Researcher: The target is the bacterial DNA-directed RNA polymerase sigma-70 factor, with this sequence: MKQAEFVNTILPFKDRLYRIAKRYLVSTDEANDAVQEVFLKLWKNKKSLKKYRSAEAFAITMTKNYCLDRLKSKQASNLKIVHSNYQNRDNLEAKIEADDGVALVFKIMDSLPEQQKIILQLRDVEQFEFAEIAKMIDSNETAVRVALSRARKKVRDQMVKQYNYGIQ

The starting minibinder is: MTANEILRKIARRNIRRFIRYTLGSGGELSEEDVRIFYRILRRLLLALFDVDSEDPDKAEEEQKKIFEEVFEKLYEELLEEYLSQ

Computed backbone of the complex, before any changes:
């Protein structure tokens, strides 16, 4: 894939990536930086673009992952500051994510086949409509609904199995 | 335990944590704290409640309704529990 073909493939959804990054990071400068870093990573992983029906859906996942990693880094810095200034206050998000049940569910979600993980993220985390998701992944709403149903069931089944057999 | 029972247990524990974080520290809830809490619980709870429907649109609407009822009812219950201590 030549650079010009890559730019023409990715550029049309830059504004959507920015809006996603802005929702997580709030800062305009950080959101622009996130989009730029995602474009660089997409270029380095252009073979992965061929595995997906939609470059946009793949880019959205990379943007979310970048933003979540960025927030974890900021939470670590903020937790250090909060601890030094407010001895009994902890970062609420970090405490929720450290809960064994929450951590189990997130681990199971991360283990899903990539297409199921992307659809689950787009619907259940980013709250895109089924028609939008279908368009993003070059599919149809029925196929998206089926894939999502399978992804949700797999997470539920694994959560029940692991929770009941030793994880508390 | 069923999936729904596990999810309710996780929700109760984290709603208690949320209440203690905001009220036990003497602070007020910021809008940002509320958004972060709902965002995390939405990822866990909204999509993962099991409903008995073959229609995906009805299943999603029922999951959303269950999440809103469960969260609001649990929050009110656990807030009263905290304040009565």
């Amino acid at each position: 894939m030549k650079q010009a073909e890559f730019v023409n493939t990715i550029l049309p959804f830059k504004d959507r990536l920015y809006r996603i990054a802005k929702r997580y990071l709030v800062s305009t400068d950080e959101a622009n930086d996130a989009v730029q870093e995602v474009f660089l990573k997409l270029w380095k992983n252009k073979k992965s673009l061929k595995k997906y029906r939609s470059a946009e859906a793949f880019a959205i996942t990379m943007t979310k992952n970048y933003c979540l990693d960025r927030l974890k880094s900021k939470q670590a810095s903020n937790l250090k500051i909060v601890h030094s200034n407010y001895q009994n206050r902890d970062n609420l998000e970090a405490k929720i994510e450290a809960d064994d049940g929450v951590a189990l569910v997130f681990k199971i979600m991360d283990s899903l086949p990539e297409q199921q993980k992307i659809i689950l993220q787009l619907r259940d985390v980013e709250q895109f409509e089924f028609a939008e998701i279908a368009k993003m992944i070059d599919s149809n709403e029925t196929a998206v609904r089926v894939a999502l149903s399978r992804a949700r069931k797999k997470v539920r089944d694994q959560m029940v199995k692991q929770y009941n057999y030793g994880i508390q | 335990m069923t999936a729904n029972e596990i999810l309710r247990k996780i929700a109760r524990r984290n709603i208690r944590r949320f209440i203690r974080y905001t009220l036990g520290s003497g602070g007020e809830l910021s809008e940002e704290d509320v958004r972060i809490f709902y965002r995390i619980l939405r990822r866990l709870l909204l999509a993962l409640f099991d409903v008995d429907s073959e229609d995906p649109d009805k299943a999603e609407e029922e999951q959303k309704k269950i999440f809103e009822e469960v969260f609001e009812k649990l929050y009110e219950e656990l807030l009263e529990e905290y304040l009565s201590q």

Modeller: All structures here are computed, so every effect on binding is a prediction rather than a measurement.

Researcher: What does Leu48Phe/Glu60Lys do in the first trial?

Modeller: It ranks lower than the start. Binder Leu48 originally rests against target Val155, while binder Glu60 forms salt bridges with target Arg123 and Arg152. The variant cannot be placed reliably. Lysine is probably repelled by those arginines, but its effect cannot be separated from that of the bulkier phenylalanine.

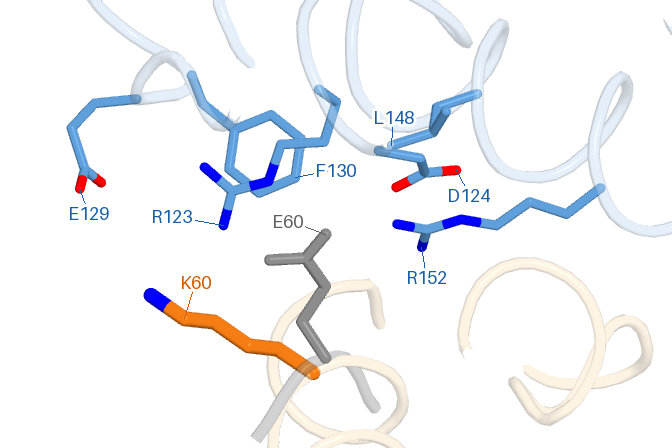
Glu60Lys is overlaid on the earlier pose near target Arg123, Phe130 and Arg152, with the old side chain gray, the new one orange and target residues blue. Only one of the repeated predictions is pictured each time, with dashes for its possible hydrogen bonds; the text goes by what most predictions agree on, which may be fewer bonds.

Researcher: What about Asn14His on the starting design?

Modeller: The predicted effect is negative. Binder Asn14 only grazes target Ile96, Asp99 and Val102, yet with histidine the binding geometry becomes uncertain. The ring may need more room than this spot offers.

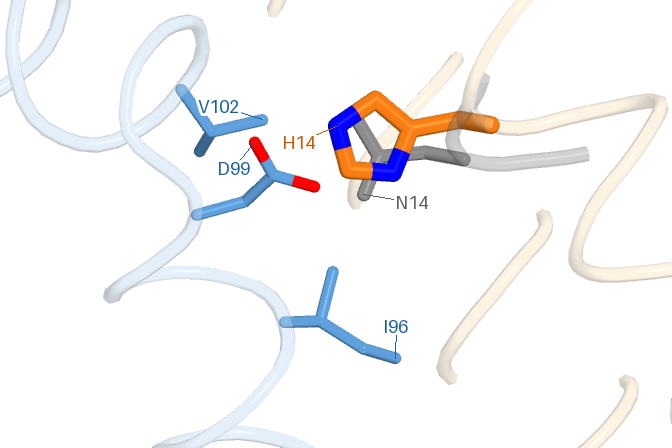
Asn14His is shown beside target Ile96, Asp99 and Val102.

Researcher: And Arg39Lys?

Modeller: It ranks about the same, so the start is retained. Neither positively charged side chain makes a lasting contact with the target. The binder shifts and its Gln63 loses a hydrogen bond to target Arg152, at no evident cost.

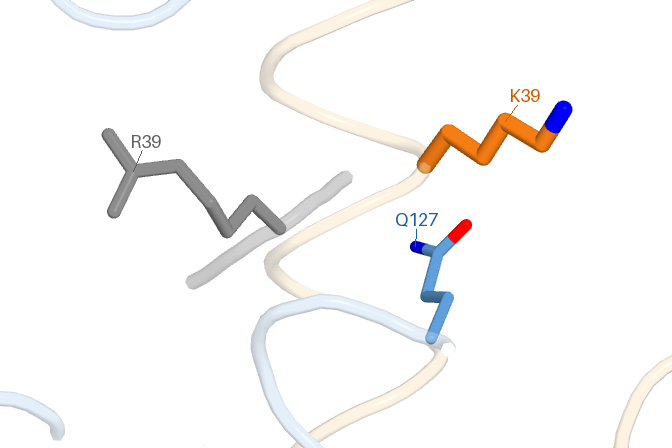
Arg39Lys appears near target Gln127, with the old binder overlaid on the new pose.

Researcher: How does Ile6Val/Gln63Asp fare?

Modeller: It is expected to be a weaker binder than the start. Binder Ile6 lies against target Met159, Val160 and Tyr163, and binder Gln63 hydrogen-bonds to target Arg152. The variant has no dependable placement. Valine, a carbon shorter, may cover that hydrophobic patch less well, though either substitution could be responsible.

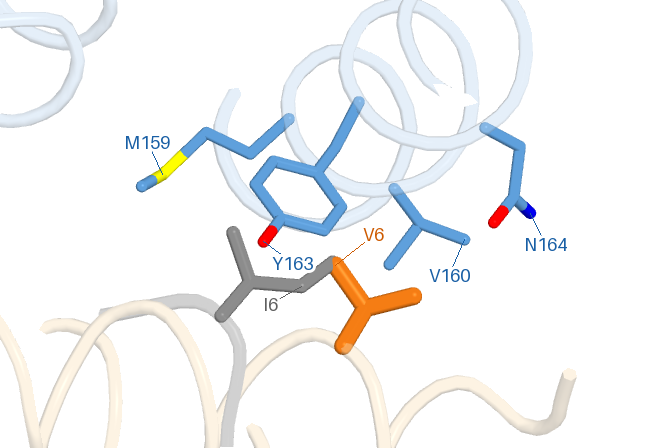
Ile6Val is shown with target Met159, Val160, Tyr163 and Asn164.

Researcher: What happens with Asp50Ile, in the loop after the binder's second helix?

Modeller: That ranks worse than the start. Binder Asp50 forms a salt bridge with target Arg156, which isoleucine cannot do, and the modelled complex becomes uncertain. Losing the charge pair is a likely cause.

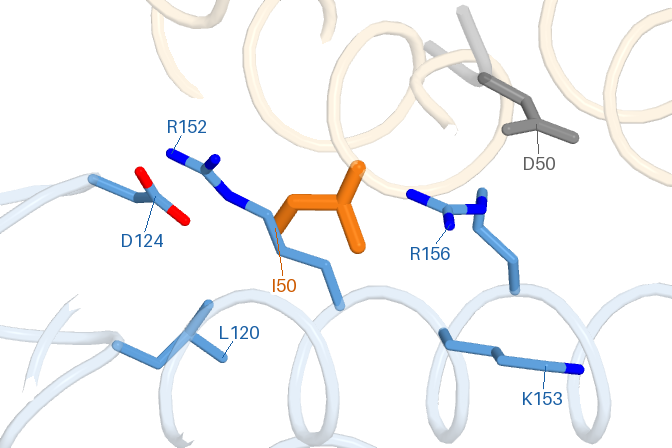
Asp50Ile is overlaid on the earlier pose near target Arg152, Lys153 and Arg156.

Researcher: And Ile36Met/Leu44Pro, both in the second helix?

Modeller: The pair ranks higher and becomes the best design so far. Binder Ile36 touches target Glu93, whereas Met36 finds no steady partner. Binder Leu44 meets target Val105 and Phe106, and in a shifted pose Pro44 meets target Phe106, Met109 and Val125. Proline usually disturbs a helix, but here it may let the binder settle differently on this hydrophobic surface. The trial isolates neither substitution.

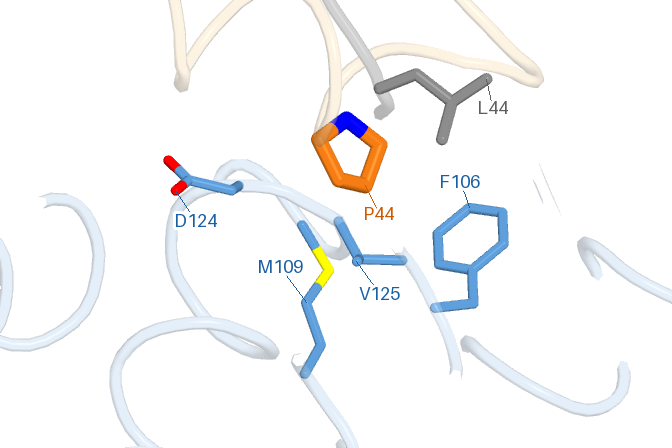
Leu44Pro appears beside target Phe106, Met109 and Val125, with the old binder overlaid on the new pose.

Researcher: With those carried forward, what does Tyr21Asp do?

Modeller: It is expected to enhance affinity, and it is kept. Tyr21, on the binder's first helix, has no stable target contact, while Asp21 forms a salt bridge with target Lys95. That pairing plausibly helps, though the pose also shifts. Binder Leu48 moves from target Val155 to Met159, and hydrogen bonds appear from binder Arg43 to the backbone of target Val125, and between the backbone of binder Phe49 and target Arg156.

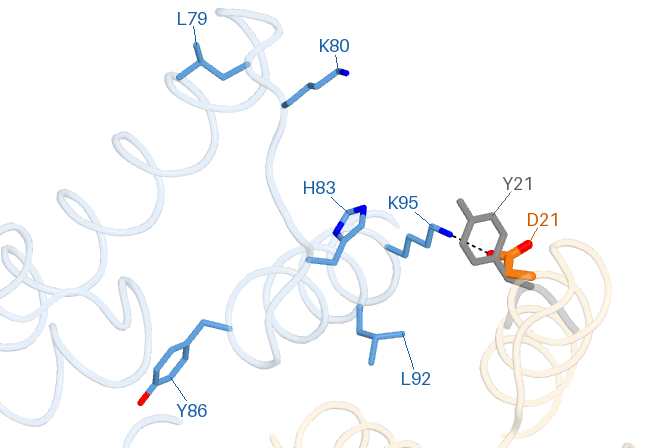
Tyr21Asp is shown with nearby target residues, including Tyr86, Leu92 and Lys95.

Researcher: How about Ile10Asn on the same helix?

Modeller: It ranks far lower than the best design so far. Binder Ile10 sits against target Gly101, and with asparagine no clear binding arrangement emerges. Glycine has no side chain, leaving a surface that a hydrophobic group can cover closely. A polar amide probably pays to shed its water there and gains little back.

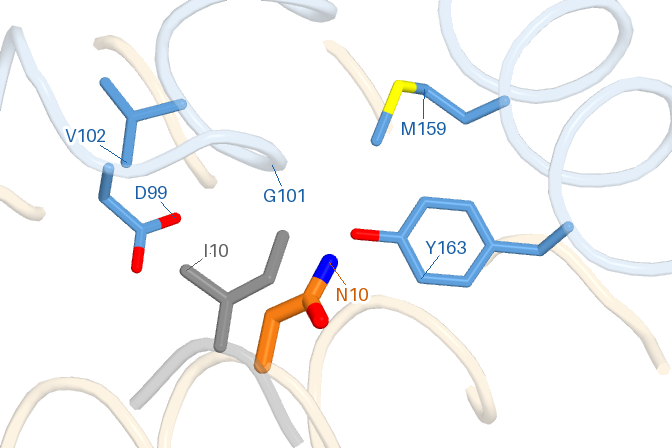
Ile10Asn is overlaid on the earlier pose near target Gly101, Val102 and Met159.

Researcher: What comes of Pro44Leu/Asp57Tyr?

Modeller: The predicted effect is negative, so neither is kept. Binder Pro44, by now against target Val102 and Phe106, gives way to a leucine contacting target Ile96 and Glu97. Binder Tyr57 stays against target Arg145 and hydrogen-bonds to target Thr142, but lacks the aspartate's salt bridge to that arginine. Either the displaced packing or the lost charge pair could explain it.

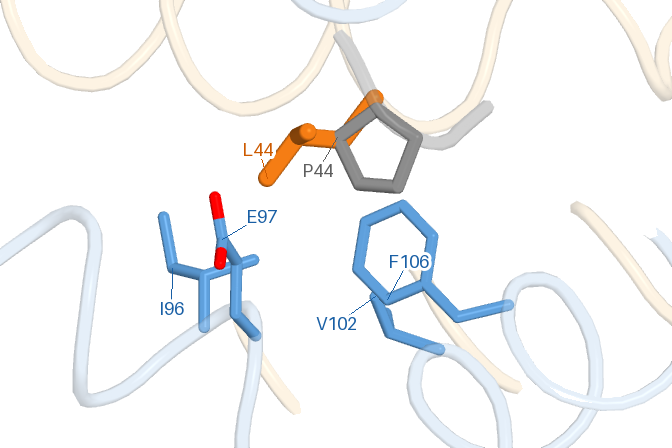
Pro44Leu is shown among target Ile96, Glu97, Val102 and Phe106.

Researcher: And Glu32Arg/Ala47Ile?

Modeller: The ranking hardly moves, and the pair is left out. Binder position 32 has no persistent target contact with either charge. Binder Ala47 touches target Arg152, and isoleucine also reaches target Asp124 and Val155, with a backbone hydrogen bond to target Arg156. However, the hydrogen bonds from binder Arg43 and Phe49 disappear, so gains and losses may cancel.

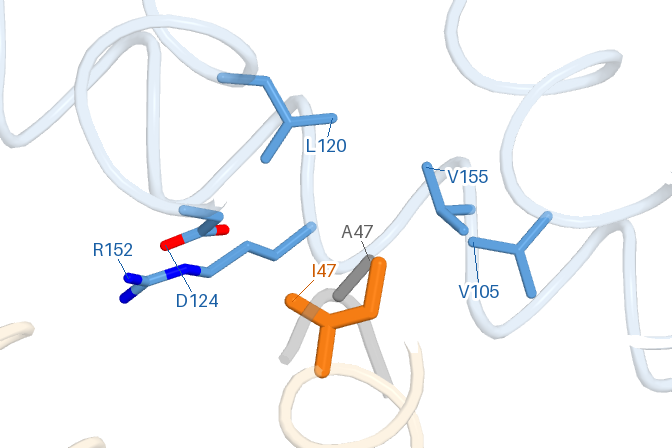
Ala47Ile is shown near target Asp124, Arg152 and Val155.

Researcher: What does Met36Arg give?

Modeller: It ranks better and joins the best design so far. Binder Met36 at this stage leans on target Arg89, while arginine only brushes target Leu92, so local contacts don't explain the gain. Elsewhere, binder Met1 and Lys9 engage target Tyr163 and binder Leu7 meets target Met159, while binder Arg43, Leu48 and Phe49 lose contacts.

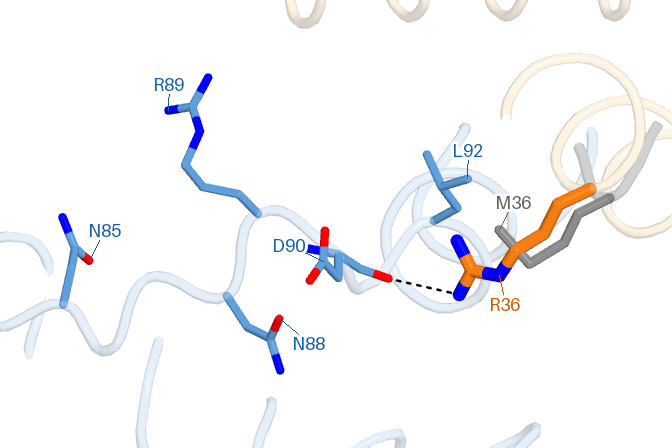
Met36Arg is shown near target Arg89, Asp90 and Leu92.

Researcher: How does Arg13Tyr/Leu48Trp compare with that?

Modeller: It is expected to be a much weaker binder. The salt bridge from binder Arg13 to target Asp99 goes, with tyrosine scarcely reaching that residue. Binder Trp48 retains leucine's contacts with target Val105 and Val155 and adds Met109, Leu120 and Arg152, but the backbones of binder residues 47 and 48 lose their hydrogen bonds to target Arg156. The lost charge, the bulky ring or both may be responsible.

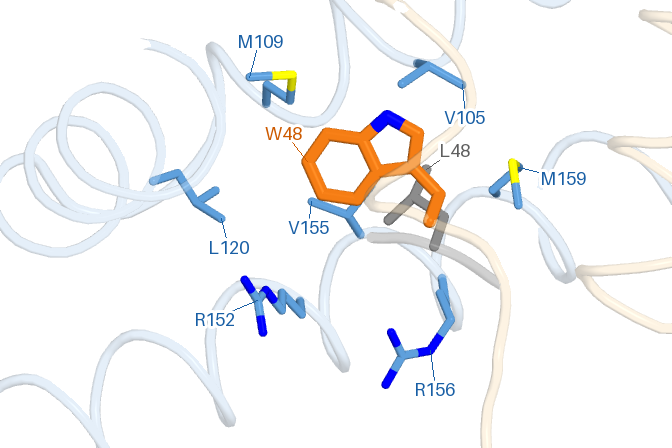
Leu48Trp is shown among target Val105, Met109, Leu120, Arg152 and Val155.

Researcher: What about Pro44Arg alone?

Modeller: The predicted effect is strongly negative. Arginine still touches target Val102 and Phe106 and adds salt bridges to target Glu93 and Glu97. But binder Lys9 loses its hydrogen bond to target Tyr163, and the backbones of binder Ala47 and Leu48 lose theirs to target Arg156. A long, charged side chain seems a poor fit for this hydrophobic site, even when its tip finds partners.

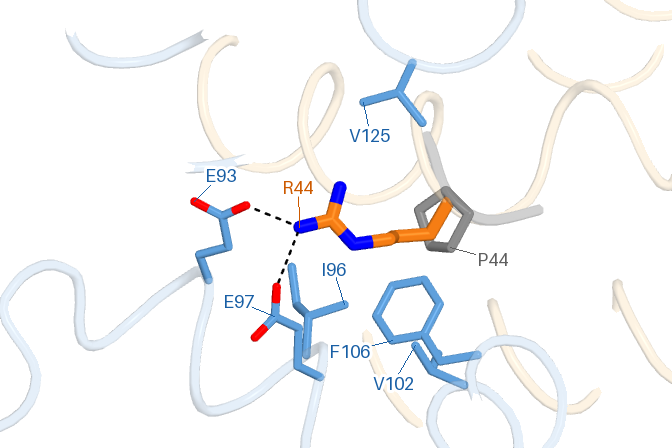
Pro44Arg is shown with target Glu93, Glu97, Val102 and Phe106.

Researcher: And Phe49Val, in the loop?

Modeller: This ranks higher and is carried forward. Both side chains only skim target Arg156, so the benefit may be indirect. Binder Arg43 regains its hydrogen bond to the backbone of target Val125, and binder Pro44 and Ala47 reach target Val105 and Val155, respectively. The contacts recently gained by binder Met1, Leu7 and Lys9 are lost. A smaller loop residue may let the second helix sit closer.

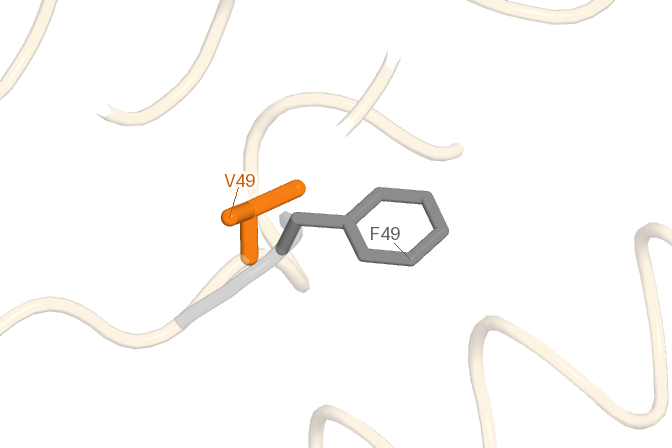
Phe49Val is shown with no target residue near enough to be drawn.

Researcher: What does Arg36Gln do to that design?

Modeller: The predicted effect is neutral, and arginine stays. Binder Arg36 now hydrogen-bonds to the backbone of target Arg89 and forms a salt bridge with target Glu93. Glutamine makes only glancing contact with that arginine, which suggests those interactions are dispensable.

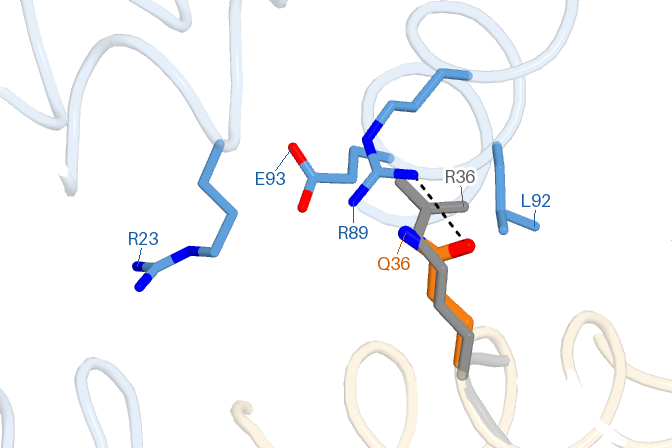
Arg36Gln is shown near target Arg23, Arg89, Leu92 and Glu93.

Researcher: And Arg39Thr?

Modeller: It ranks level with the best design so far and is not adopted. Either residue makes only faint contact with target Gln127. As with lysine earlier, this binder position appears tolerant.

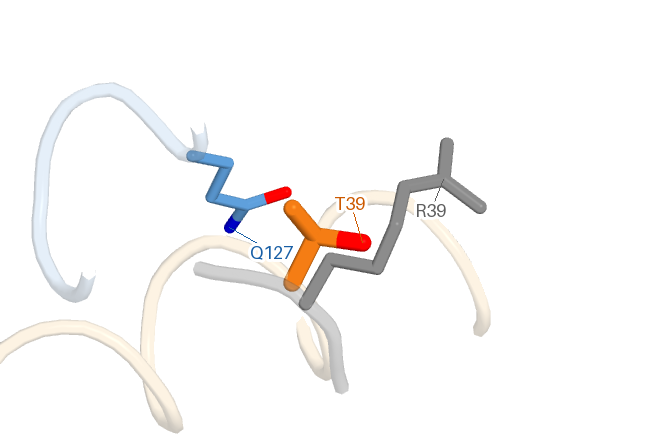
Arg39Thr is shown beside target Gln127.

Researcher: How does Phe18Val fare?

Modeller: Predicted affinity is essentially unchanged, so binder Phe18 remains. Both side chains rest on target Leu92, suggesting that a smaller hydrophobic group suffices.

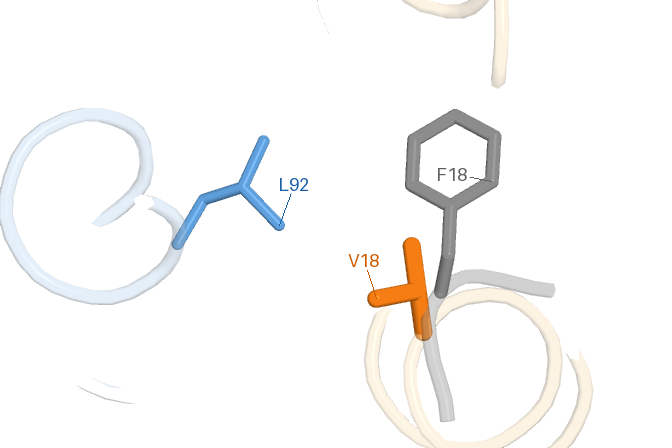
Phe18Val is shown beside target Leu92.

Researcher: Which design is best overall?

Modeller: The one carrying Tyr21Asp/Ile36Arg/Leu44Pro/Phe49Val relative to the start. It ranks far higher than the starting design, and its interface is predicted with confidence. Its sequence is: MTANEILRKIARRNIRRFIRDTLGSGGELSEEDVRRFYRILRRPLLALVDVDSEDPDKAEEEQKKIFEEVFEKLYEELLEEYLSQ

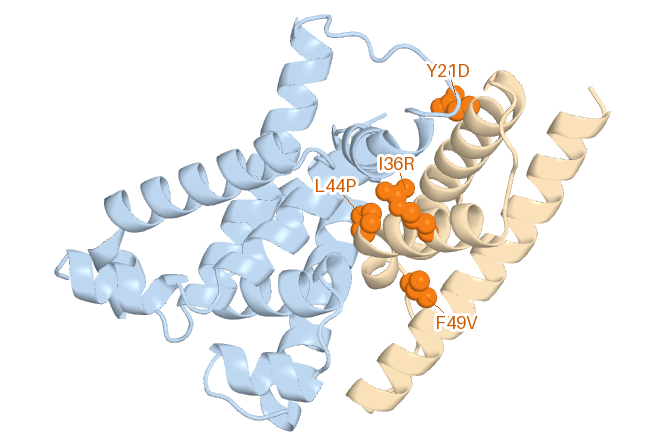
The whole final complex has the target in pale blue and the binder in pale orange, with side chains that differ from the start as orange spheres.

Researcher: What does this target want from a binder?

Modeller: The predictions favor hydrophobic contacts bordered by complementary charges. On the binder's first helix, Ile10 covers target Gly101, and Ile6 covers target Met159, Val160 and Tyr163. On the second, compact Pro44 meets target Val102, Val105 and Phe106, while Leu48 lies against target Arg156 and Met159. Valine is preferred to phenylalanine at binder position 49.

For charge, they favor binder Arg13 opposite target Asp99, and acidic binder residues facing the target's basic ones: Asp21 with Lys95, Asp50 with Arg156, Asp57 with Arg145, and Glu60 with Arg123 and Arg152. Of these, only positions 21 and 50 are tested alone. Binder positions 18 and 39 tolerate the changes tried, and 36 accepts arginine or glutamine.

The predictions argue against asparagine at binder position 10, histidine at 14, arginine at 44 and isoleucine at 50. Aromatic residues at 48 and loss of the matching charges at 13, 57 or 60 also look unfavorable, though that evidence comes from paired substitutions. Overall, they favor side chains that suit their site in size and polarity over ones that simply add contacts.